An alanine, offering little more than a methyl group, lies in the middle of a short helical stretch of bacterial aspartate 1-decarboxylase. With a neighbouring loop and a nearby strand, it formed the site for the 72-residue minibinder followed here. All structures and outcomes below were computed, and none was checked by experiment.

Target sequence: MQEFMLKAKLHRATITHAELSYEGSLSIDQELMAAVGLREFERIHIYNINNGERFETYAIKAPGGSGTVGLNGAAARKGMVGDLIIIVSYCLVDAADLANYRPQIALLGSNNRIKEMIAG

Starting binder sequence: RPVYLRTSKGQKVIVKDLRLLGYPDYAYAVFVQKEDGADVKFAKSFDEAAARLRELGFTEEQIAEVRRRLSQ

This is the structural model for those sequences.
Amino acid sequence: MQEFMLKAKLHRATITHAELSYEGSLSIDQELMAAVGLREFERIHIYNINNGERFETYAIKAPGGSGTVGLNGAAARKGMVGDLIIIVSYCLVDAADLANYRPQIALLGSNNRIKEMIAG
Amino acid sequence: RPVYLRTSKGQKVIVKDLRLLGYPDYAYAVFVQKEDGADVKFAKSFDEAAARLRELGFTEEQIAEVRRRLSQ
Repeated sequence: MQEFMLKAKLHRATITHAELSYEGSLSIDQELMAAVGLREFERIHIYNINNGERFETYAIKAPGGSGTVGLNGAAARKGMVGDLIIIVSYCLVDAADLANYRPQIALLGSNNRIKEMIAG
Repeated sequence: RPVYLRTSKGQKVIVKDLRLLGYPDYAYAVFVQKEDGADVKFAKSFDEAAARLRELGFTEEQIAEVRRRLSQ
């Protein structure tokens, strides 16, 4: 039996740009993705703290160290530059593995630098 | 599993094995929790991660323990 579990979270990421004329996705600094175990093209859920919007998209790598968190395509209608968002992904975990299962979580601060890695 | 340590000044250090993520430049990460944020160094090999741990003041015995615990 598998359970649907939180896998990764980037908490309080700041939107750095929005581009309506591009394919729908969220561009994310690949160092941030690596830090919480996100892969390119992974399905992600976005919760916008500023406006309450919730939507799904997929992750695309942006240059490491750039601090980029960019709304592309239809996602750009769901927020604006400067908004704070929560980026999450989920995964299926075998019930036998749940006892030691820990999601990977980073709290972000100014310029999308990692403020804290939260121990799972 | 991540390995948790503290420097002699009490700073929290986290070492992660990232090899299964498929990023060519990110085999390991060394995080140092500071008062105003976290410093992260990505490493292409354990030897690079070990070099960072030496800069932080960890002994060869502590570094060997990190390597062992990451493989568990």

In the starting model, binder Leu21, Tyr23, Tyr26 and Phe42 lay along the target's Gln30 to Ala35 helix and the loop after it. Binder Gln33 and Ala38 met the target's Ile114 to Met117 strand, and binder Phe31 bridged helix and strand. Each variant was built from the best design so far, called the reference, and compared with it. Mutations always refer to the binder.

The first variant, p.Phe31Val, shortened a side chain on the binder's third strand that rested against target Ala35 and Met117. This was expected to hurt badly, and the complex could no longer be modelled with confidence. Valine is hydrophobic too, but it probably lacked the reach to fill the space between the target's helix and strand.

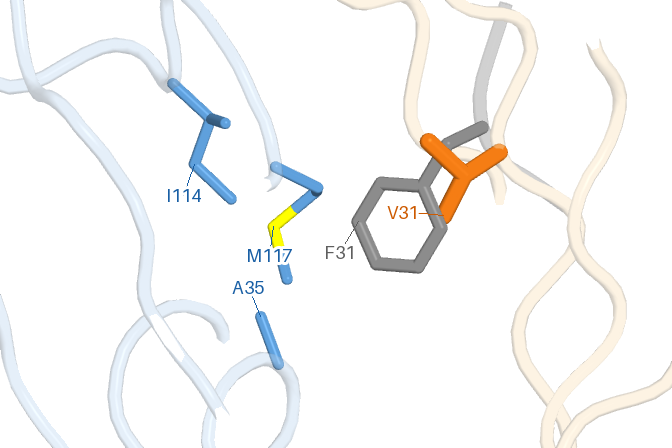
The p.Phe31Val mutation beside target Ala35, Ile114 and Met117, with the old side chain in gray, the new one in orange and target residues in blue. In every panel, a dashed line is a polar contact in that particular model; a bond that most other predictions lack is treated as absent in the text.

In p.Leu18Lys/p.Phe42Leu, a loop leucine that grazed target Ala34 gained a charge, while a fourth-strand phenylalanine lying against target Glu31 lost its ring. The pair was expected to hurt severely, and no reliable binding arrangement emerged. Lysine may have been unwelcome near a nonpolar patch, or leucine may have covered the helix too thinly; the two effects could not be separated.

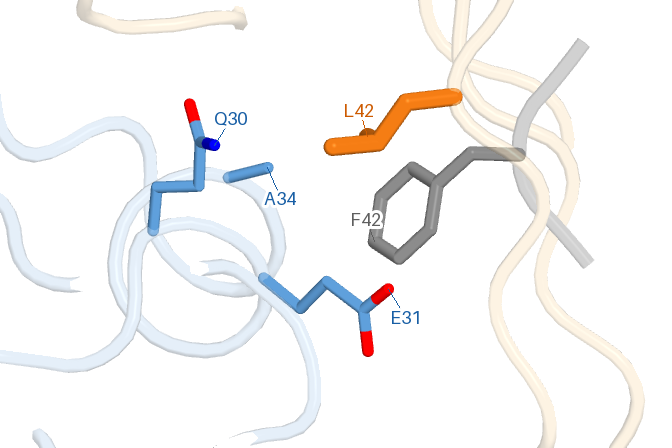
The p.Phe42Leu mutation with target Gln30, Glu31 and Ala34.

Next came p.Ile14Lys/p.Leu20Met. Ile14, on the second strand, only brushed target Met117, and Leu20, in a loop, hydrogen-bonded through its backbone to target Arg39. The variant was expected to hurt, so the starting design remained the reference. Met20 kept the backbone bond, but Lys14 found no lasting partner. Binder Tyr4 also left target Ala119, and binder Gln33 lost its hydrogen bond to the backbone of target Lys115. A charge beside the methionine may have unsettled that end of the interface, although neither mutation was tested alone.

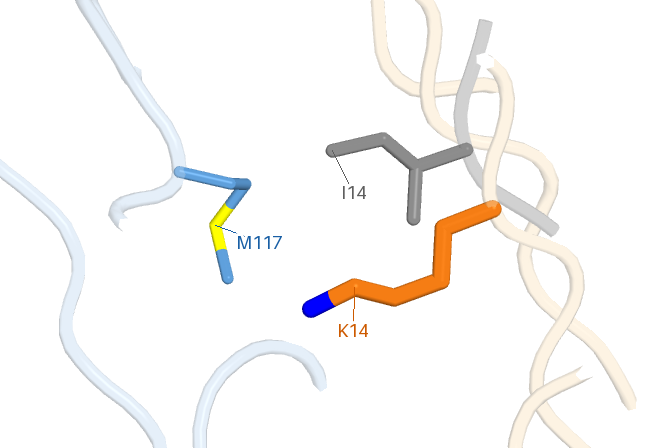
The p.Ile14Lys mutation near target Met117.

The variant p.Leu21Gly/p.Tyr23Pro altered two residues of one loop. Leu21 leaned on target Gly37 and Arg39, while Tyr23 nestled among target Gln30, Met33, Ala34 and Lys61 and hydrogen-bonded to the backbone of target Leu38. A large loss of predicted binding followed, with no trustworthy placement of the binder. Both mutations removed side-chain surface, and glycine's flexibility and proline's rigidity could also have reshaped the loop.

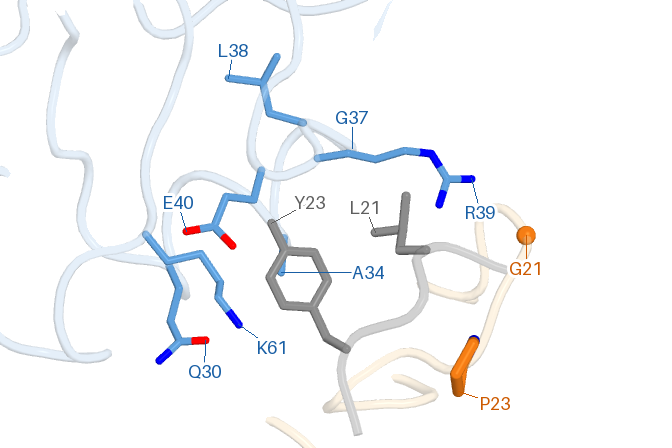
The p.Leu21Gly/p.Tyr23Pro variant laid onto the reference pose, with target Gln30, Ala34, Gly37, Leu38, Arg39 and Lys61.

With p.Tyr23Phe/p.Gly37Phe, that same tyrosine lost only its hydroxyl, and a ring was added at a binder loop glycine that had skimmed target Ile114 and Lys115. This was expected to help, and the variant became the reference. Phe23 retained the tyrosine's packing partners without the hydrogen bond, Phe37 settled against target Arg113, and binder Phe42 now reached target Ala34. The hydroxyl thus seemed dispensable, and arginine's long chain and flat charged group can suit an aromatic neighbour. How the gain was divided between the mutations remained unknown.

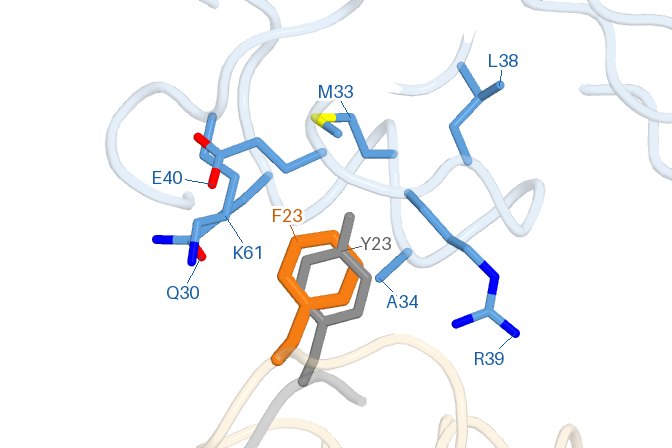
The p.Tyr23Phe mutation among target Gln30, Met33, Ala34, Leu38 and Lys61.

Another hydroxyl was removed in p.Lys12Asn/p.Tyr26Phe. Lys12, on the second strand, had only a glancing contact with target Met117, and the loop residue Tyr26 lay across target Gln30 and Glu31. Predicted binding was essentially unchanged, and neither mutation was kept. Asn12 made no persistent contact, and Phe26 added target Ala34 while binder Phe42 lost it. The rings may simply have traded coverage of the same methyl group.

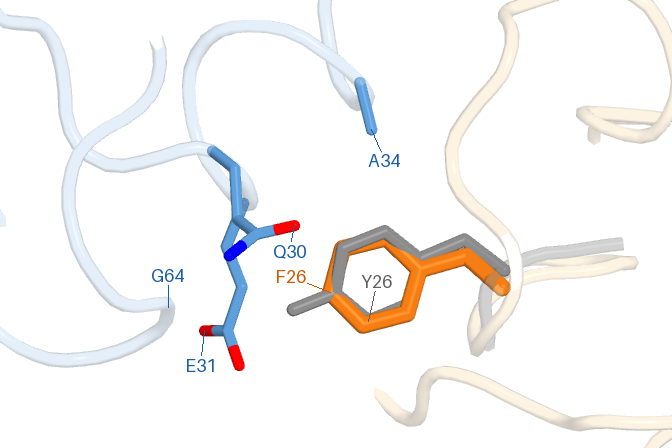
The p.Tyr26Phe mutation beside target Gln30, Glu31 and Ala34.

The single mutation p.Phe42Asn put a small polar amide in place of the ring covering target Glu31 and Ala34. It was expected to hurt greatly, leaving the binder without a dependable pose. The helix probably needed a broad nonpolar cover here, since even glutamate offers a hydrocarbon stretch to rest against. That reading also fitted the earlier variant containing Leu42.

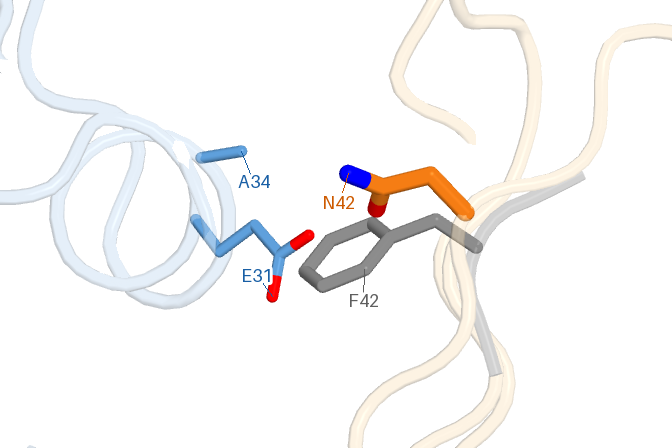
The p.Phe42Asn mutation facing target Glu31 and Ala34.

On the fourth strand, p.Ala38Asp added a negative charge to a residue that touched target Ile114 and formed backbone-to-backbone hydrogen bonds with Ile114 and Lys115. It was expected to make little difference and was not adopted. Asp38 preserved the backbone pairing, shifted its packing to target Lys115 and Glu116, and hydrogen-bonded to the backbone of target Met117. Binder Phe37 gained target Gly109 and Lys115, but binder Gln33 lost its hold on Lys115 and Glu116, and binder Phe42 slipped off target Ala34. Gains and losses appeared to cancel.

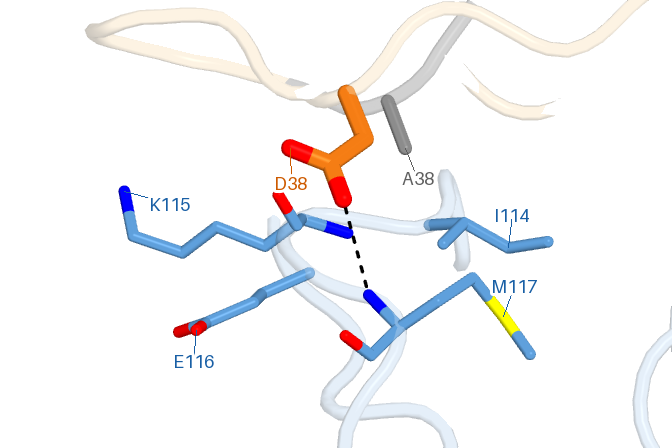
The p.Ala38Asp mutation along target Ile114, Lys115, Glu116 and Met117.

Glycine and proline were tried again in p.Leu21Gly/p.Phe23Pro. In this reference, Leu21 contacted target Ala34, Gly37 and Arg39, and Phe23 sat among target Gln30, Met33, Ala34 and Lys61. Again the pair was expected to hurt badly, and no convincing complex was obtained. The contact added at binder Phe37 apparently could not compensate for stripping this loop of its large side chains.

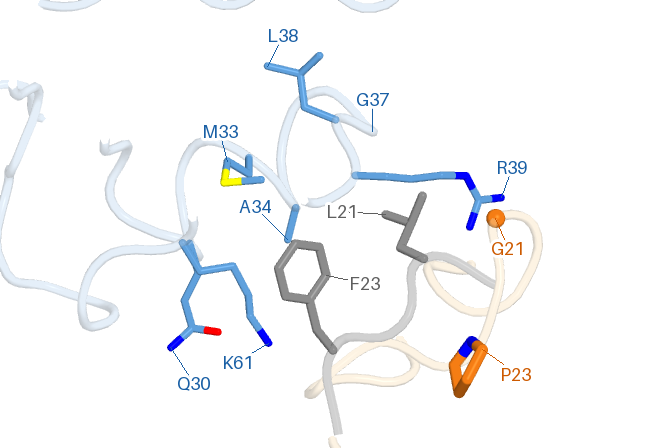
The p.Leu21Gly/p.Phe23Pro variant superimposed on the reference pose, with target Gln30, Met33, Ala34, Gly37, Arg39 and Lys61.

The variant p.Ala38Val enlarged the alanine that touched target Ile114 and paired with the backbone of Ile114 and Lys115. Valine was expected to help, and it was carried forward in the new reference. Backbone bonding remained only with Ile114, but the side chain now met target Ile114, Glu116 and Met117. Valine favors strand geometry and, unlike the similarly sized aspartate, can fill space without the cost of shielding a charge from water. Either property could explain the gain.

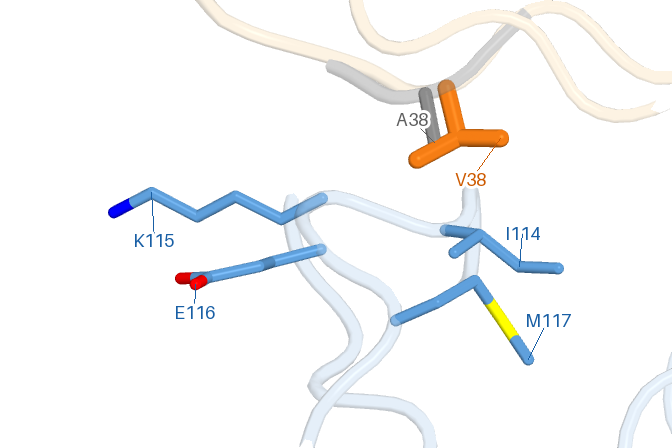
The p.Ala38Val mutation along target Ile114, Lys115, Glu116 and Met117.

In p.Pro2Ile/p.Tyr26Leu, the first-strand proline had no stable contact with the target, whereas the tyrosine by then covered target Gln30, Glu31 and Ala34. Together the mutations were expected to help, and both entered the reference. Ile2 reached target Gln104, and Leu26 stayed against Gln30 and Glu31, although neither it nor binder Phe42 now packed against Ala34. Position 26 therefore did not seem to require a ring. The benefit may have come from the new contact, a more regular first strand or a better fit of leucine.

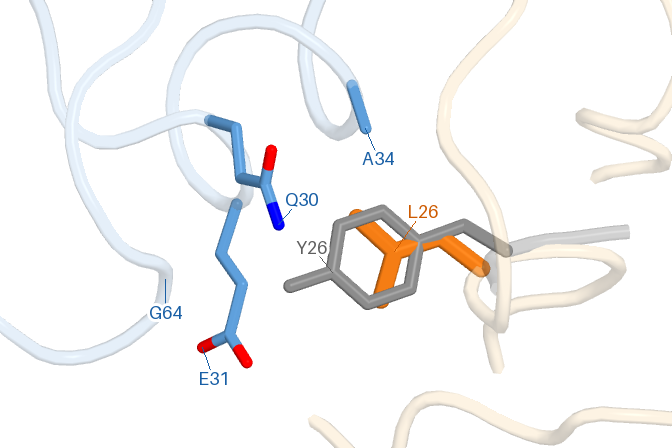
The p.Tyr26Leu mutation beside target Gln30, Glu31 and Ala34.

The mutation p.Gln62Glu charged a residue on the binder's second helix that had no steady contact with the target. It was expected neither to help nor to hurt, and the reference stood. Glu62 also stayed clear of the target. Binder Ile14 picked up target Gly120, a distant change with no obvious link to the mutation.

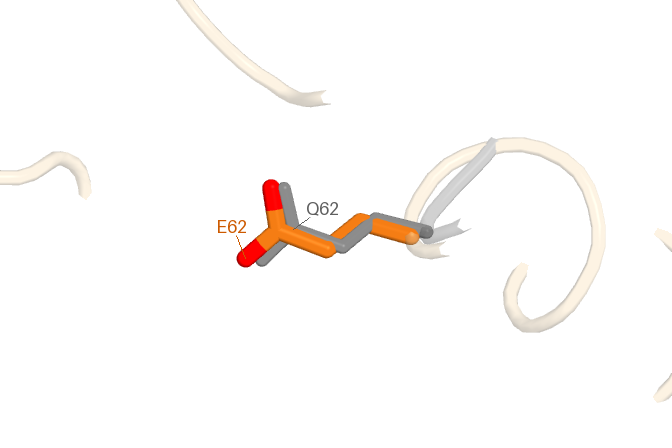
The p.Gln62Glu mutation, with no target residue close enough to draw.

A positive charge was introduced by p.Ser8Lys, at a loop serine that also lay off the interface. The prediction hardly moved, and serine was retained. Lys8 found no target partner, presumably remaining in solvent.

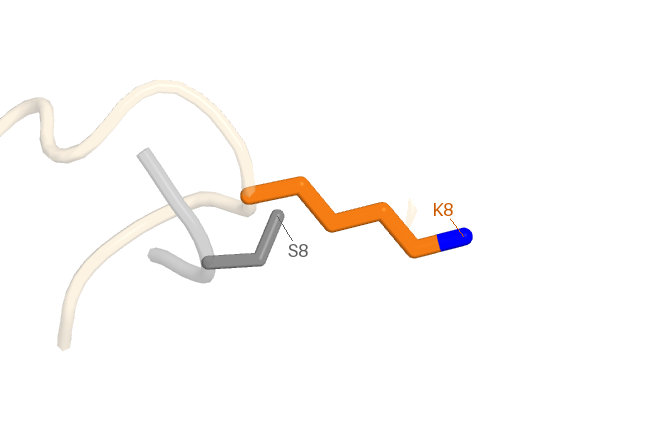
The p.Ser8Lys mutation, with no target residue in drawing range.

On the second strand, p.Gln11Glu replaced a glutamine that made no lasting target contact. The expected effect was negligible, so it too was set aside. Glu11 was equally unengaged, which probably left its charge with little to attract or repel.

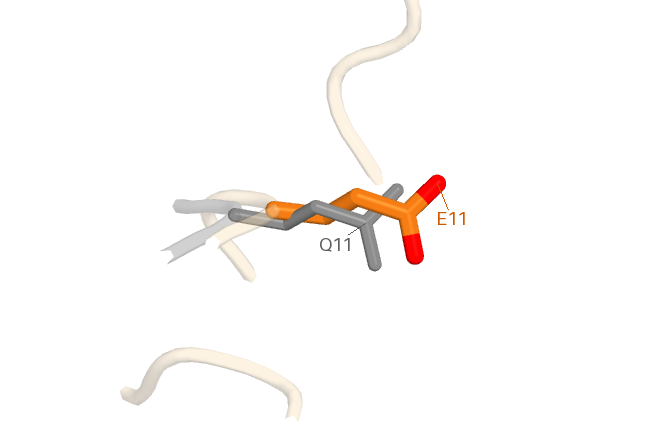
The p.Gln11Glu mutation, shown without target residues because none is near.

These two noncontacting positions were then changed together in p.Ser8Lys/p.Gln11Glu. The combination was expected to bind about as well as the reference, which stayed in place. Neither new side chain engaged the target, and any attraction between the opposite charges brought no evident benefit at the interface.

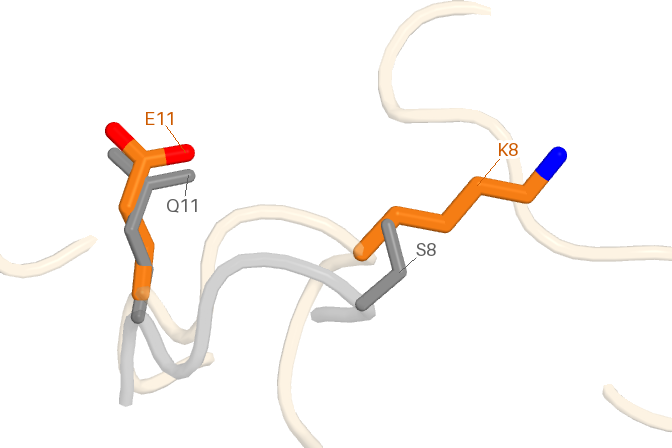
The p.Ser8Lys/p.Gln11Glu pair, with no target residue near enough to show.

The variant p.Lys16Gln/p.Leu26Arg removed one positive charge and added another. Lys16, on the second strand, hydrogen-bonded to target Gln104 and the backbone of target Ala35, while Leu26 rested on target Gln30 and Glu31. This was expected to hurt heavily, and the binder's position became uncertain. Lysine suits the partial negative charge at a helix's C-terminal end, which neutral glutamine would satisfy less well. Arginine, despite the nearby glutamate, may also have disrupted a spot that had accepted tyrosine, phenylalanine and leucine. Either mutation could have been responsible.

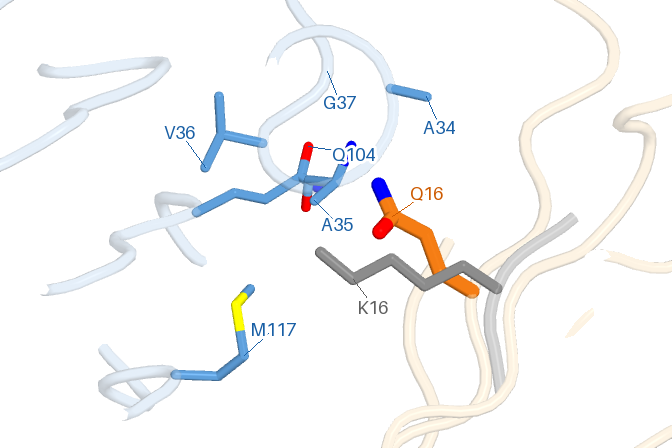
The p.Lys16Gln mutation near target Ala35, Gly37, Gln104 and Met117.

In p.Leu5Arg/p.Phe23Ala, a first-strand leucine with no regular target contact became charged, and the ring among target Gln30, Met33, Ala34 and Lys61 was cut back to a methyl group. The pair was expected to hurt by a wide margin. Arg5 made no steady contact, Ala23 only grazed Lys61, and binder Leu26 lost target Glu31. The emptied pocket was the likeliest cause, consistent with both proline variants, though arginine might also have disturbed the binder's fold.

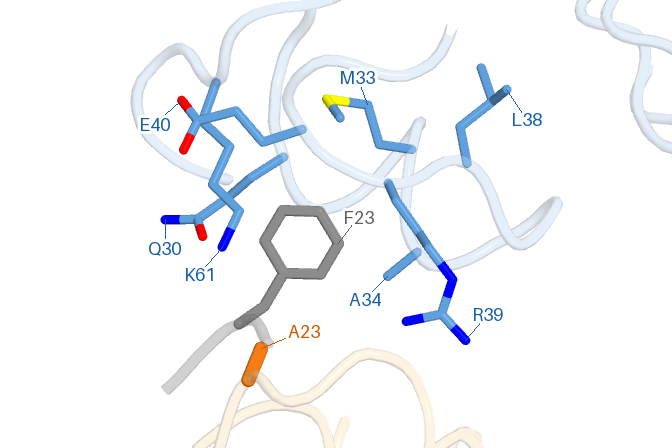
The p.Phe23Ala mutation among target Gln30, Met33, Ala34 and Lys61.

The best design overall carried p.Pro2Ile/p.Tyr23Phe/p.Tyr26Leu/p.Gly37Phe/p.Ala38Val. It was predicted to bind far better than the starting design, with a confidently modelled interface.

Final binder sequence: RIVYLRTSKGQKVIVKDLRLLGFPDLAYAVFVQKEDFVDVKFAKSFDEAAARLRELGFTEEQIAEVRRRLSQ

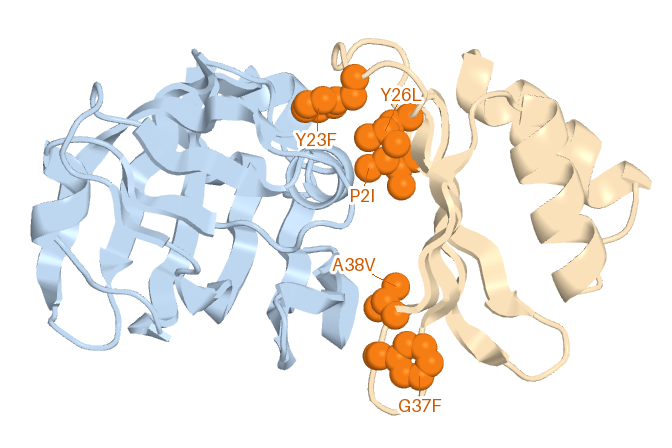
The final complex, with the target in pale blue, the binder in pale orange and side chains that differ from the start as orange spheres.

For this target, the predictions favored broad nonpolar coverage of the helix. That meant aromatic rings at binder position 31, between target Ala35 and Met117, at 42, over target Glu31, and at 23, among target Gln30, Met33, Ala34 and Lys61. Along the target strand they favored valine at binder position 38, with backbone pairing to Ile114 intact. The favored design also kept binder Lys16 bonded to target Ala35 and Gln104, and nonpolar residues at binder positions 14, 18 and 21. Binder Phe37 against target Arg113, Ile2 against target Gln104 and Leu26 on the helix all arrived in helpful pairs, so their individual worth was less certain.

The models argued against shrinking the three central rings or putting glycine and proline together into the binder's 21 to 23 loop. Every variant with a new positive charge at binder position 5, 14, 18 or 26 also fared worse, though always alongside another mutation. Charges added away from the interface, at binder positions 8, 11 and 62, left predicted binding much as it was.